The target was a DUF4286 family protein from Flavobacteriales, with the sequence: MISTMIIYNVTVSVDKSIVNDWLKWMRNDHVPEIISTKIFNKAQINRLITENDSGHTFAVSYSCKSMKDLHNYQVNYAPLLQQKHFKKFGDKAVAFRTIMEVIDIF

Its binding site was a largely helical surface, bordered by a loop and a strand. A 73-residue minibinder faced this surface mainly through its β-strands, starting from the sequence: MKIEEYENFKKISLKDKDGNEYVLIVQDFPGVYYQLTAYKKDGRDYYKYYEYETKSKKEVLKMLNEVIKEILK

In silico complex, binder last:
Amino acid sequence: MISTMIIYNVTVSVDKSIVNDWLKWMRNDHVPEIISTKIFNKAQINRLITENDSGHTFAVSYSCKSMKDLHNYQVNYAPLLQQKHFKKFGDKAVAFRTIMEVIDIF
Amino acid sequence: MKIEEYENFKKISLKDKDGNEYVLIVQDFPGVYYQLTAYKKDGRDYYKYYEYETKSKKEVLKMLNEVIKEILK
């Protein structure tokens, strides 16, 4: 198996009042800590461009090689790391999660 | 049975009668849902075999008990 690539995507709706703090913490603390688990080889933060008043929604995508790796992350790391996020931002940064397989890259 | 309780999640490690190891995680995602995930351990790997989401804390805890019951059967 050369490269079944899994994307663990976390879409976060972030309150306008804390977006800069949230991005700073994500950039400097949270994403690096998640990468330090050695599960994911790439992370990307994208802002959703919408016409709605809540224009502070982000897709944070983490890439790993397999579902086995993702399951290891979910059992050993994810709950505690997600708790850290919630303790810092509470309901001002609400996330939902999707898992995707990369079918093709052009 | 080992139970680890945290503010927003609970992690339960247990074995069935044949010695197979399982990890169950119940997690509160505030404003979204409660999630139950069940993993069976194989060596150093974990295989998710069940996932359940509900906005009801009562329902997620009920389902947790059902999964535990099934493992210990």
């Amino acid at each position: 198996m050369i490269s079944t690539m899994i994307i663990y995507n976390v879409t976060v709706s972030v309150d306008k009042s804390i977006v800069n703090d949230w991005l700073k913490w994500m950039r400097n603390d949270h994403v690096p800590e998640i990468i330090s688990t050695k599960i994911f080889n790439k992370a990307q933060i994208n802002r959703l461009i919408t016409e709605n008043d809540s224009g502070h929604t982000f897709a944070v995508s983490y890439s790993c090689k397999s579902m086995k790796d993702l399951h290891n992350y979910q059992v050993n790391y994810a709950p505690l790391l997600q708790q850290k996020h919630f303790k810092k931002f509470g309901d001002k940064a609400v996330a939902f999660r999707t898992i995707m397989e990369v079918i093709d890259i052009f | 049975m080992k139970i680890e309780e945290y503010e927003n999640f609970k992690k339960i490690s247990l074995k069935d009668k044949d010695g197979n190891e399982y990890v169950l995680i119940v997690q509160d995602f505030p404003g979204v849902y409660y999630q139950l995930t069940a993993y069976k351990k194989d060596g150093r790997d974990y295989y998710k075999y069940y996932e359940y989401e509900t906005k009801s804390k009562k329902e997620v805890l009920k389902m947790l008990n059902e999964v535990i019951k099934e493992i210990l059967k």

All effects on binding described here came from predicted structures, and none was measured in a laboratory. Each mutant carried one change to the binder and was compared with the current lead, the highest-ranked design at that point. Only changes that improved on the lead were carried forward.

## Mutant 1: p.Met63Lys

It was p.Met63Lys that was examined first, and predicted binding held. Neither methionine nor lysine made steady contact with the target from this position in the binder's helix, which may explain why the added charge mattered little.

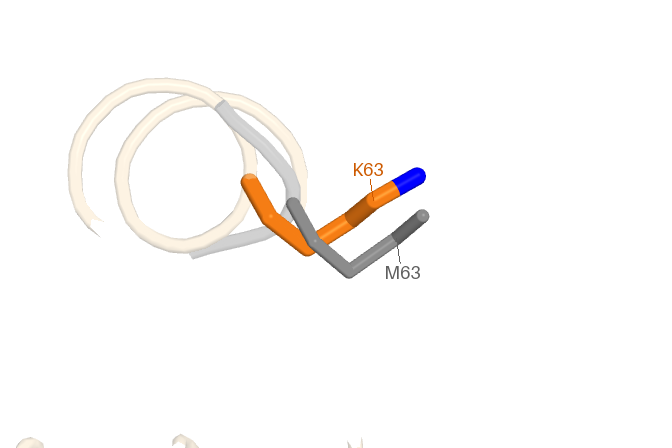
The p.Met63Lys change, with the old side chain gray and the new one orange; target residues, blue in other close-ups, are too distant to appear. Throughout, dashed lines are the polar contacts of just the one model drawn; the discussion ignores those that don't recur across predictions.

## Mutant 2: p.Pro30Val

Once p.Pro30Val was introduced, the binder was predicted to bind much as before. Valine rested against target Phe86 just as the loop proline had, suggesting that either small nonpolar residue suited the aromatic ring. Binder Lys11 also gained a hydrogen bond to target Asn76.

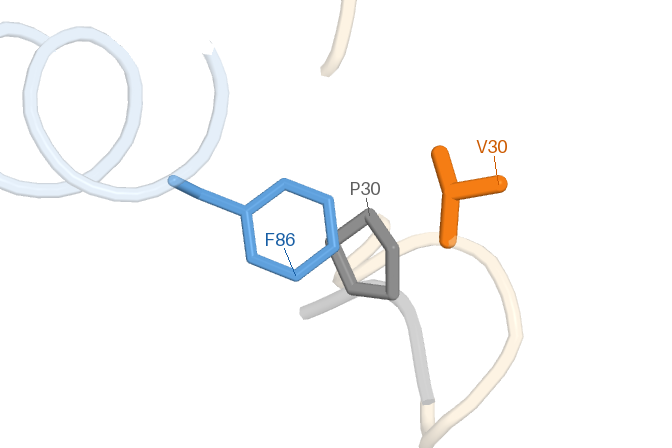
The p.Pro30Val change beside target Phe86, with the old binder laid onto the new pose.

## Mutant 3: p.Lys48Ser

What p.Lys48Ser did to modelled binding was leave it essentially unchanged. Lysine, in the binder's fifth strand, had packed against target His71, whereas the shorter serine only grazed it. This side-chain contact therefore appeared dispensable.

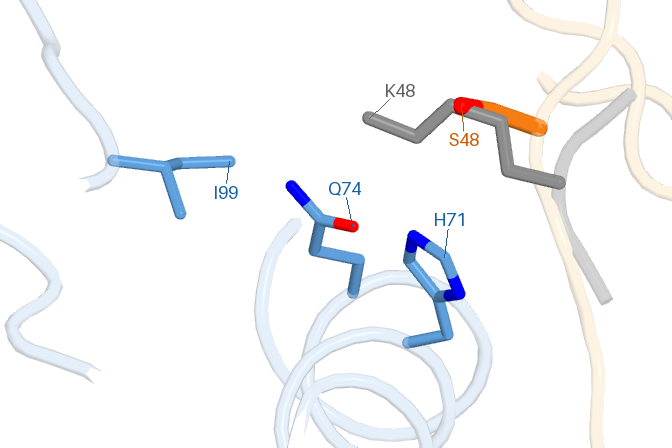
The p.Lys48Ser change with target His71, Gln74 and Ile99.

## Mutant 4: p.Lys11Gln

When it came to p.Lys11Gln, computed binding stayed about where it was. The second-strand lysine had formed a hydrogen bond with the backbone of target Val75, which glutamine scarcely reached. Binder Val23 also lost contact with that valine, but neither loss seemed costly.

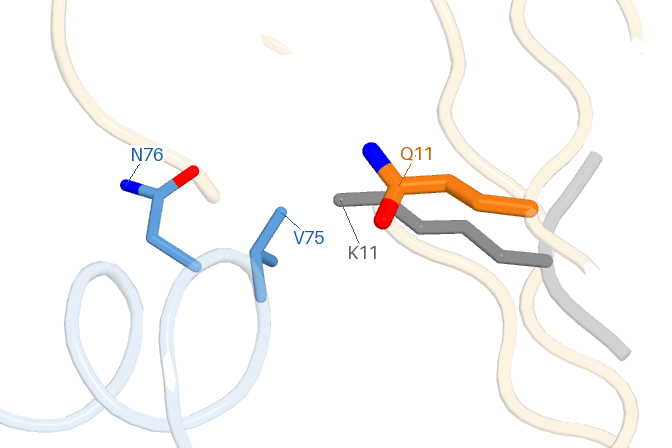
The p.Lys11Gln change with target Val75 and Asn76.

## Mutant 5: p.Phe29Met

The p.Phe29Met change amounted to a downgrade in predicted binding. Phenylalanine, in the third strand, had lain against target Gln82, while methionine merely brushed target Arg97. Binder Gln27 lost its packing with target Pro79, although binder Tyr6 gained contact with target Leu80. A flexible chain was probably a poor substitute for the flat ring.

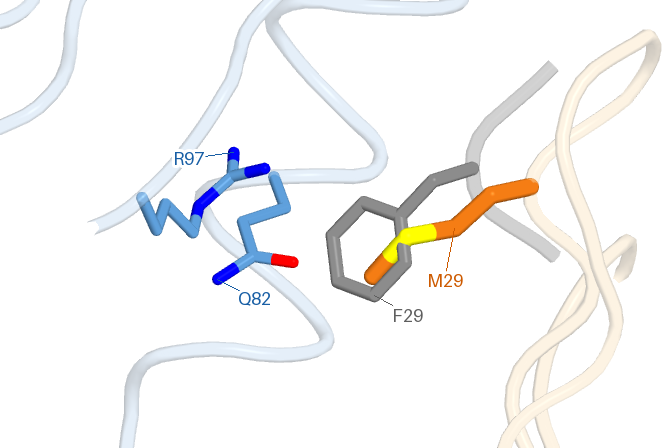
The p.Phe29Met change with target Gln82 and Arg97.

## Mutant 6: p.Phe9Arg

Following p.Phe9Arg, the complex showed severely impaired predicted binding. The second-strand phenylalanine had covered target Pro79, Leu80 and Gln83, and with arginine the binder could not be placed reliably. This largely nonpolar patch presumably offered little to compensate for burying a charge.

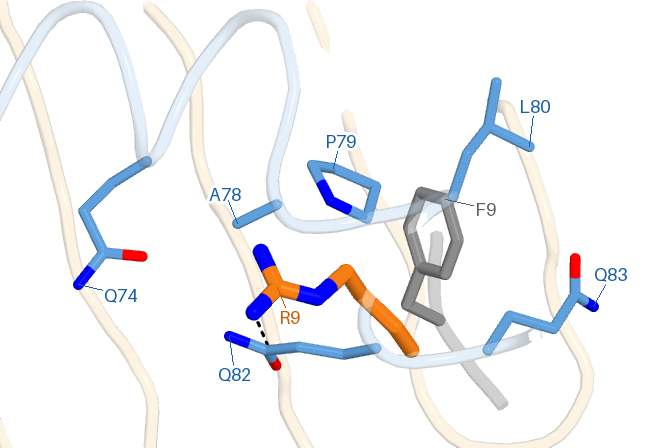
The p.Phe9Arg change with target Gln74, Ala78, Pro79, Leu80, Gln82 and Gln83.

## Mutant 7: p.Asp45Ile

It was p.Asp45Ile that came next, and predicted binding worsened. Isoleucine still touched target Lys68 from the fifth strand but lacked aspartate's salt bridge, and binder Arg44 now lay close to that like-charged lysine. Binder Tyr39 and Lys48 lost packing against target His71, as did binder Tyr47 against target Lys68. Poorer charge pairing may have loosened this region.

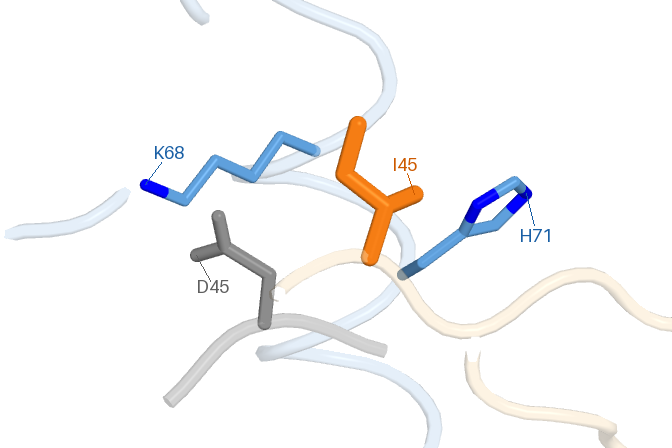
The p.Asp45Ile change with target Lys68 and His71.

## Mutant 8: p.Lys11Trp

Once p.Lys11Trp was in place, the binder was expected to hold the target more loosely. Lysine had reached the backbone of target Val75, but the mutant gave no dependable pose. Since glutamine had surrendered the same hydrogen bond without penalty, tryptophan's bulk was the likelier cause.

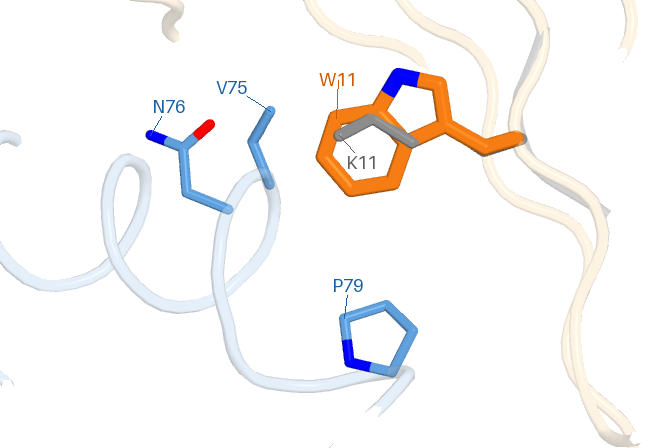
The p.Lys11Trp mutant laid onto the earlier design's pose, with target Val75, Asn76 and Pro79.

## Mutant 9: p.Asn8Ile

What p.Asn8Ile did to modelled binding was weaken it sharply. The loop asparagine had only skimmed target Gln83, yet the mutant's placement became uncertain. So slight a contact did not explain the loss; the loop may have needed a backbone shape that asparagine adopts more readily than β-branched isoleucine.

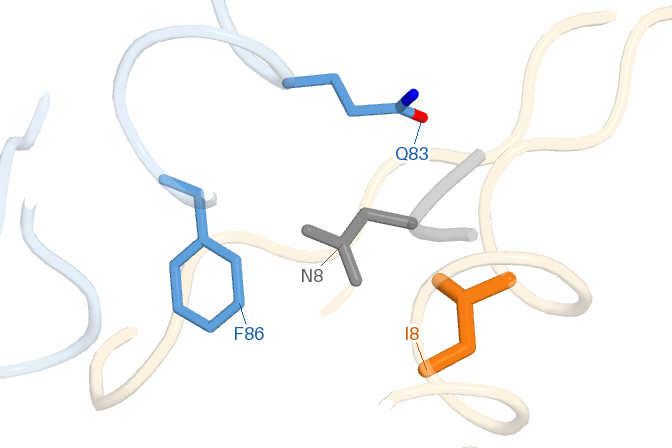
The p.Asn8Ile mutant laid onto the earlier design's pose, with target Gln83 and Phe86.

## Mutant 10: p.Asp45Leu

As for p.Asp45Leu, computed binding became far worse. Leucine could not reproduce aspartate's salt bridge with target Lys68, and no trustworthy pose emerged. Both nonpolar replacements thus pointed to a preference for an acidic or polar residue, although the contacts did not reveal why leucine cost more.

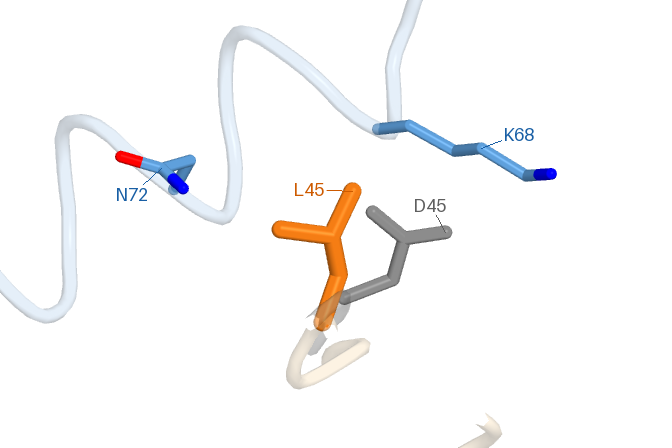
The p.Asp45Leu mutant laid onto the earlier design's pose, with target Lys68 and Asn72.

## Mutant 11: p.Leu64Ala

The p.Leu64Ala change amounted to an upgrade in predicted binding, and this mutant became the current lead. Neither residue engaged the target steadily from the helix, while binder Val23 and Tyr47 lost packing against target Val75 and Lys68, respectively. The contacts left the gain unexplained, though a smaller side chain may have let the fold settle differently.

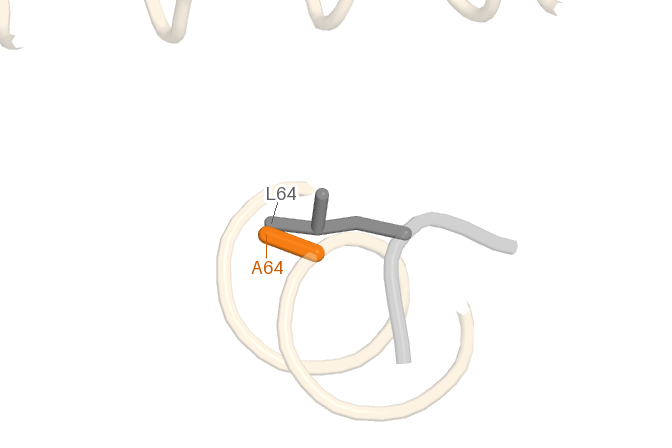
The p.Leu64Ala change, with no target residue near enough to draw.

## Mutant 12: p.Thr37Gly

Following p.Thr37Gly, the complex showed greatly improved predicted binding, and the change joined p.Leu64Ala in the current lead. This fourth-strand position had no stable target contact before or after. However, binder Val32 shifted from target Phe86 to Val94, and binder Tyr33 and Asp45 gained hydrogen bonds to the target's Ala95 backbone and Asn72, respectively. Glycine plausibly acted indirectly, allowing the sheet to flex toward the target.

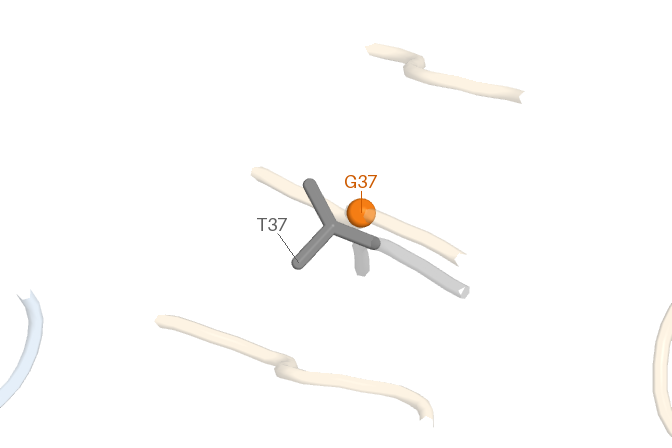
The p.Thr37Gly change, with no target residue close enough to appear.

## Mutant 13: p.Phe29Trp

It was p.Phe29Trp that was assessed next, and predicted binding worsened markedly. Tryptophan kept phenylalanine's contacts with target Gln82 and Phe86 and added Arg97, while binder Val23 regained target Val75. However, binder Gln27 lost its interactions with target Pro79 and Gln83, and binder Val32 left target Asp91. The larger ring apparently disturbed its neighbours; together with the methionine result, this suggested a close fit for phenylalanine.

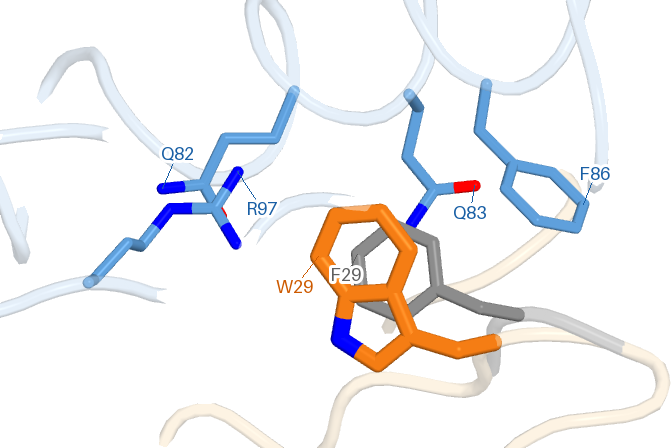
The p.Phe29Trp change with target Gln82, Gln83, Phe86 and Arg97.

## Mutant 14: p.Tyr47Gln

Once p.Tyr47Gln was made, the binder was predicted to bind about as well as before. Both residues made only glancing contact with target His71 from the fifth strand, so the ring probably contributed little. Binder Asp45 gained packing against target Asn72 without evident benefit.

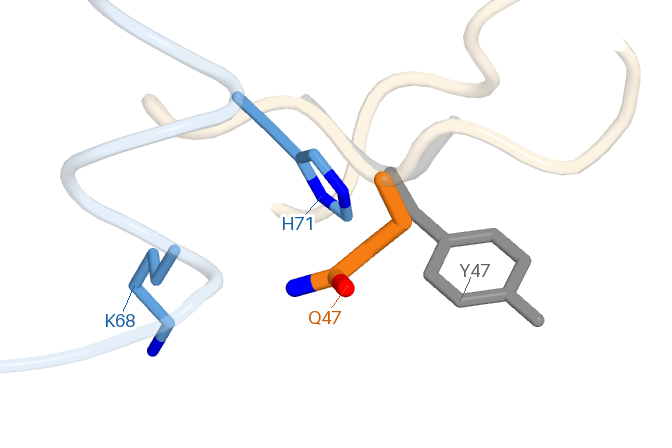
The p.Tyr47Gln change with target Lys68 and His71.

## Mutant 15: p.Tyr33Gly

What p.Tyr33Gly did to modelled binding was weaken it greatly. The fourth-strand tyrosine had hydrogen-bonded to the backbone of target Ala95, whereas glycine made no lasting contact. Binder Val32 also parted from target Asp91 and Val94, and binder Gln27 lost its hydrogen bond to target Gln83. Tyrosine therefore seemed to brace this whole edge of the interface.

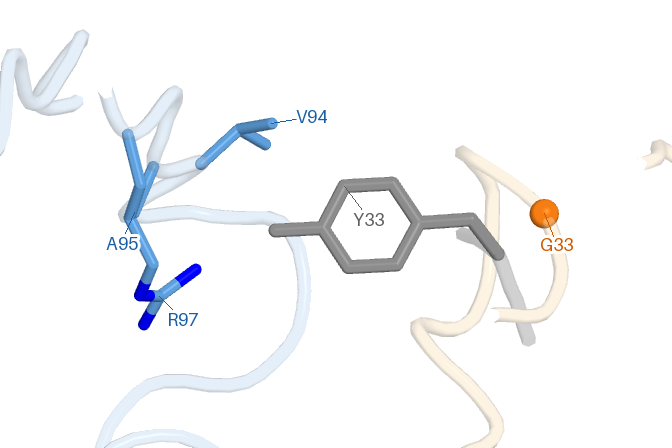
The p.Tyr33Gly change with target Val94, Ala95 and Arg97.

## Mutant 16: p.Gln27Tyr

When it came to p.Gln27Tyr, computed binding improved, and the change was added to the current lead. In the third strand, tyrosine kept contact with target Pro79 and replaced glutamine's hydrogen bonds to target Gln82 and Gln83 with packing against Gln82. Binder Tyr6 reached target Leu80, and binder Glu7 gained a backbone hydrogen bond to target Gln83 and packing against target Lys87. The broad ring and better-seated loop probably outweighed the lost hydrogen bonds, including that between binder Tyr33 and target Ala95.

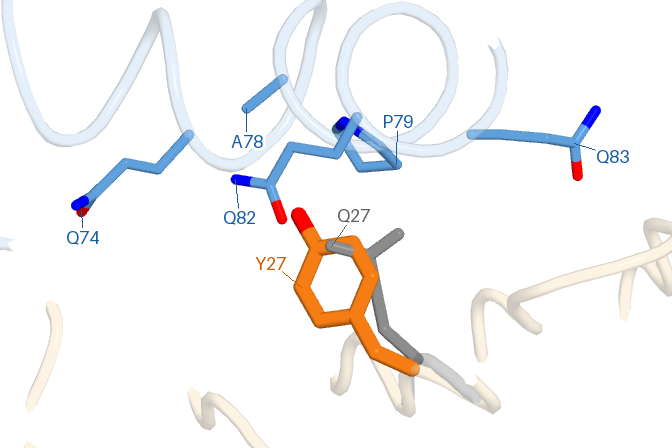
The p.Gln27Tyr change with target Gln74, Ala78, Pro79, Gln82 and Gln83.

## Mutant 17: p.Tyr46Ile

The p.Tyr46Ile change represented a downgrade in predicted binding. In the fifth strand, isoleucine retained contact with target Val75 and added packing against His71 and Asn72, but its backbone hydrogen bond moved from target Asn72 to His71. Binder Asp45 lost its hydrogen bond to target Asn72, and binder Val32 left target Val94. The branched side chain may have nudged the sheet out of alignment.

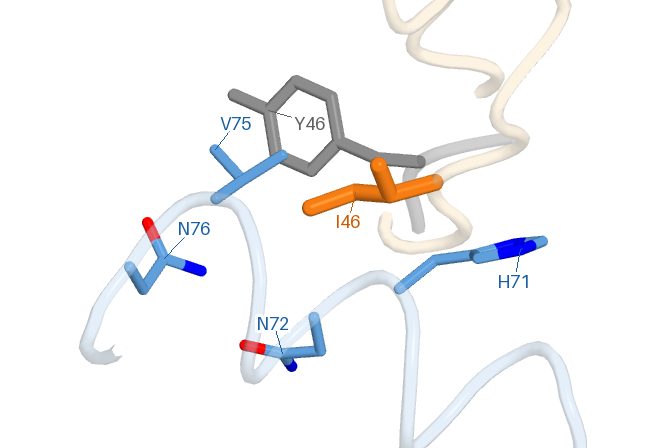
The p.Tyr46Ile change with target His71, Asn72, Val75 and Asn76.

## Mutant 18: p.Glu7Pro

Following p.Glu7Pro, the complex showed essentially unchanged predicted binding. The loop lost a salt bridge to target Lys87 and a backbone hydrogen bond to target Gln83, but proline nestled against both residues. Binder Tyr33 also recovered its hydrogen bond to the backbone of target Ala95, so gains and losses may have balanced.

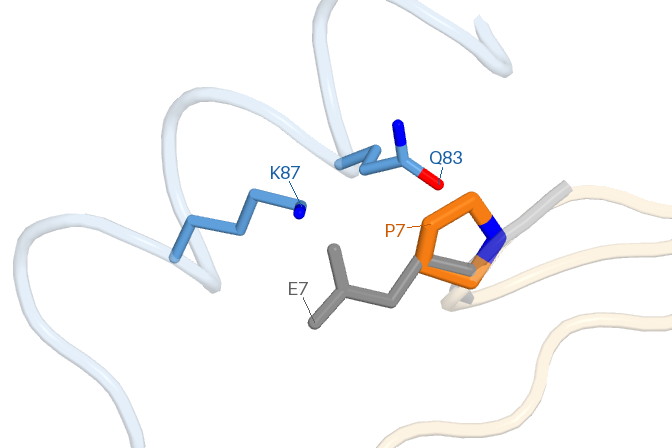
The p.Glu7Pro change with target Gln83 and Lys87.

## Final design and target preferences

The best design overall combined p.Leu64Ala, p.Thr37Gly and p.Gln27Tyr. It was predicted to bind far better than the starting design, through a confidently modelled interface, and had the sequence: MKIEEYENFKKISLKDKDGNEYVLIVYDFPGVYYQLGAYKKDGRDYYKYYEYETKSKKEVLKMANEVIKEILK

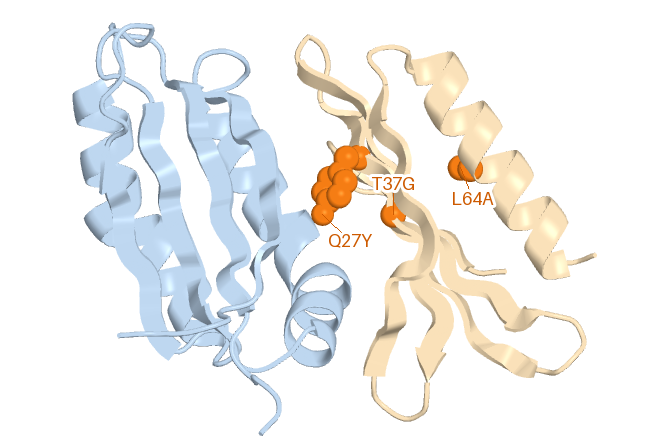
The whole final complex, with the target pale blue, the binder pale orange and side chains that differ from the start as orange spheres.

The predictions favored aromatic side chains over the helical patch formed by target Pro79, Leu80, Gln82, Gln83 and Phe86, supplied by binder Phe9, Tyr27 and Phe29. On one flank, binder Val32 provided nonpolar packing against target Phe86, Asp91 and Val94, beside binder Tyr33, which ultimately hydrogen-bonded to target Arg97. On the other, the models preferred aromatic binder Tyr46 against target Val75 and acidic binder Asp45 beside target Lys68 and Asn72. They also favored keeping binder Asn8, which finally lay against target Gln83 and Phe86, and placing small residues at binder positions 37 and 64, away from the interface.

Binder positions 7, 30, 47, 48 and 63 each tolerated the one replacement tried, and position 11 accepted glutamine. The predictions disfavored arginine at binder position 9, tryptophan at 11 or 29, methionine at 29, isoleucine at 8 or 46, nonpolar residues at 45, and removal of the side chain at 33.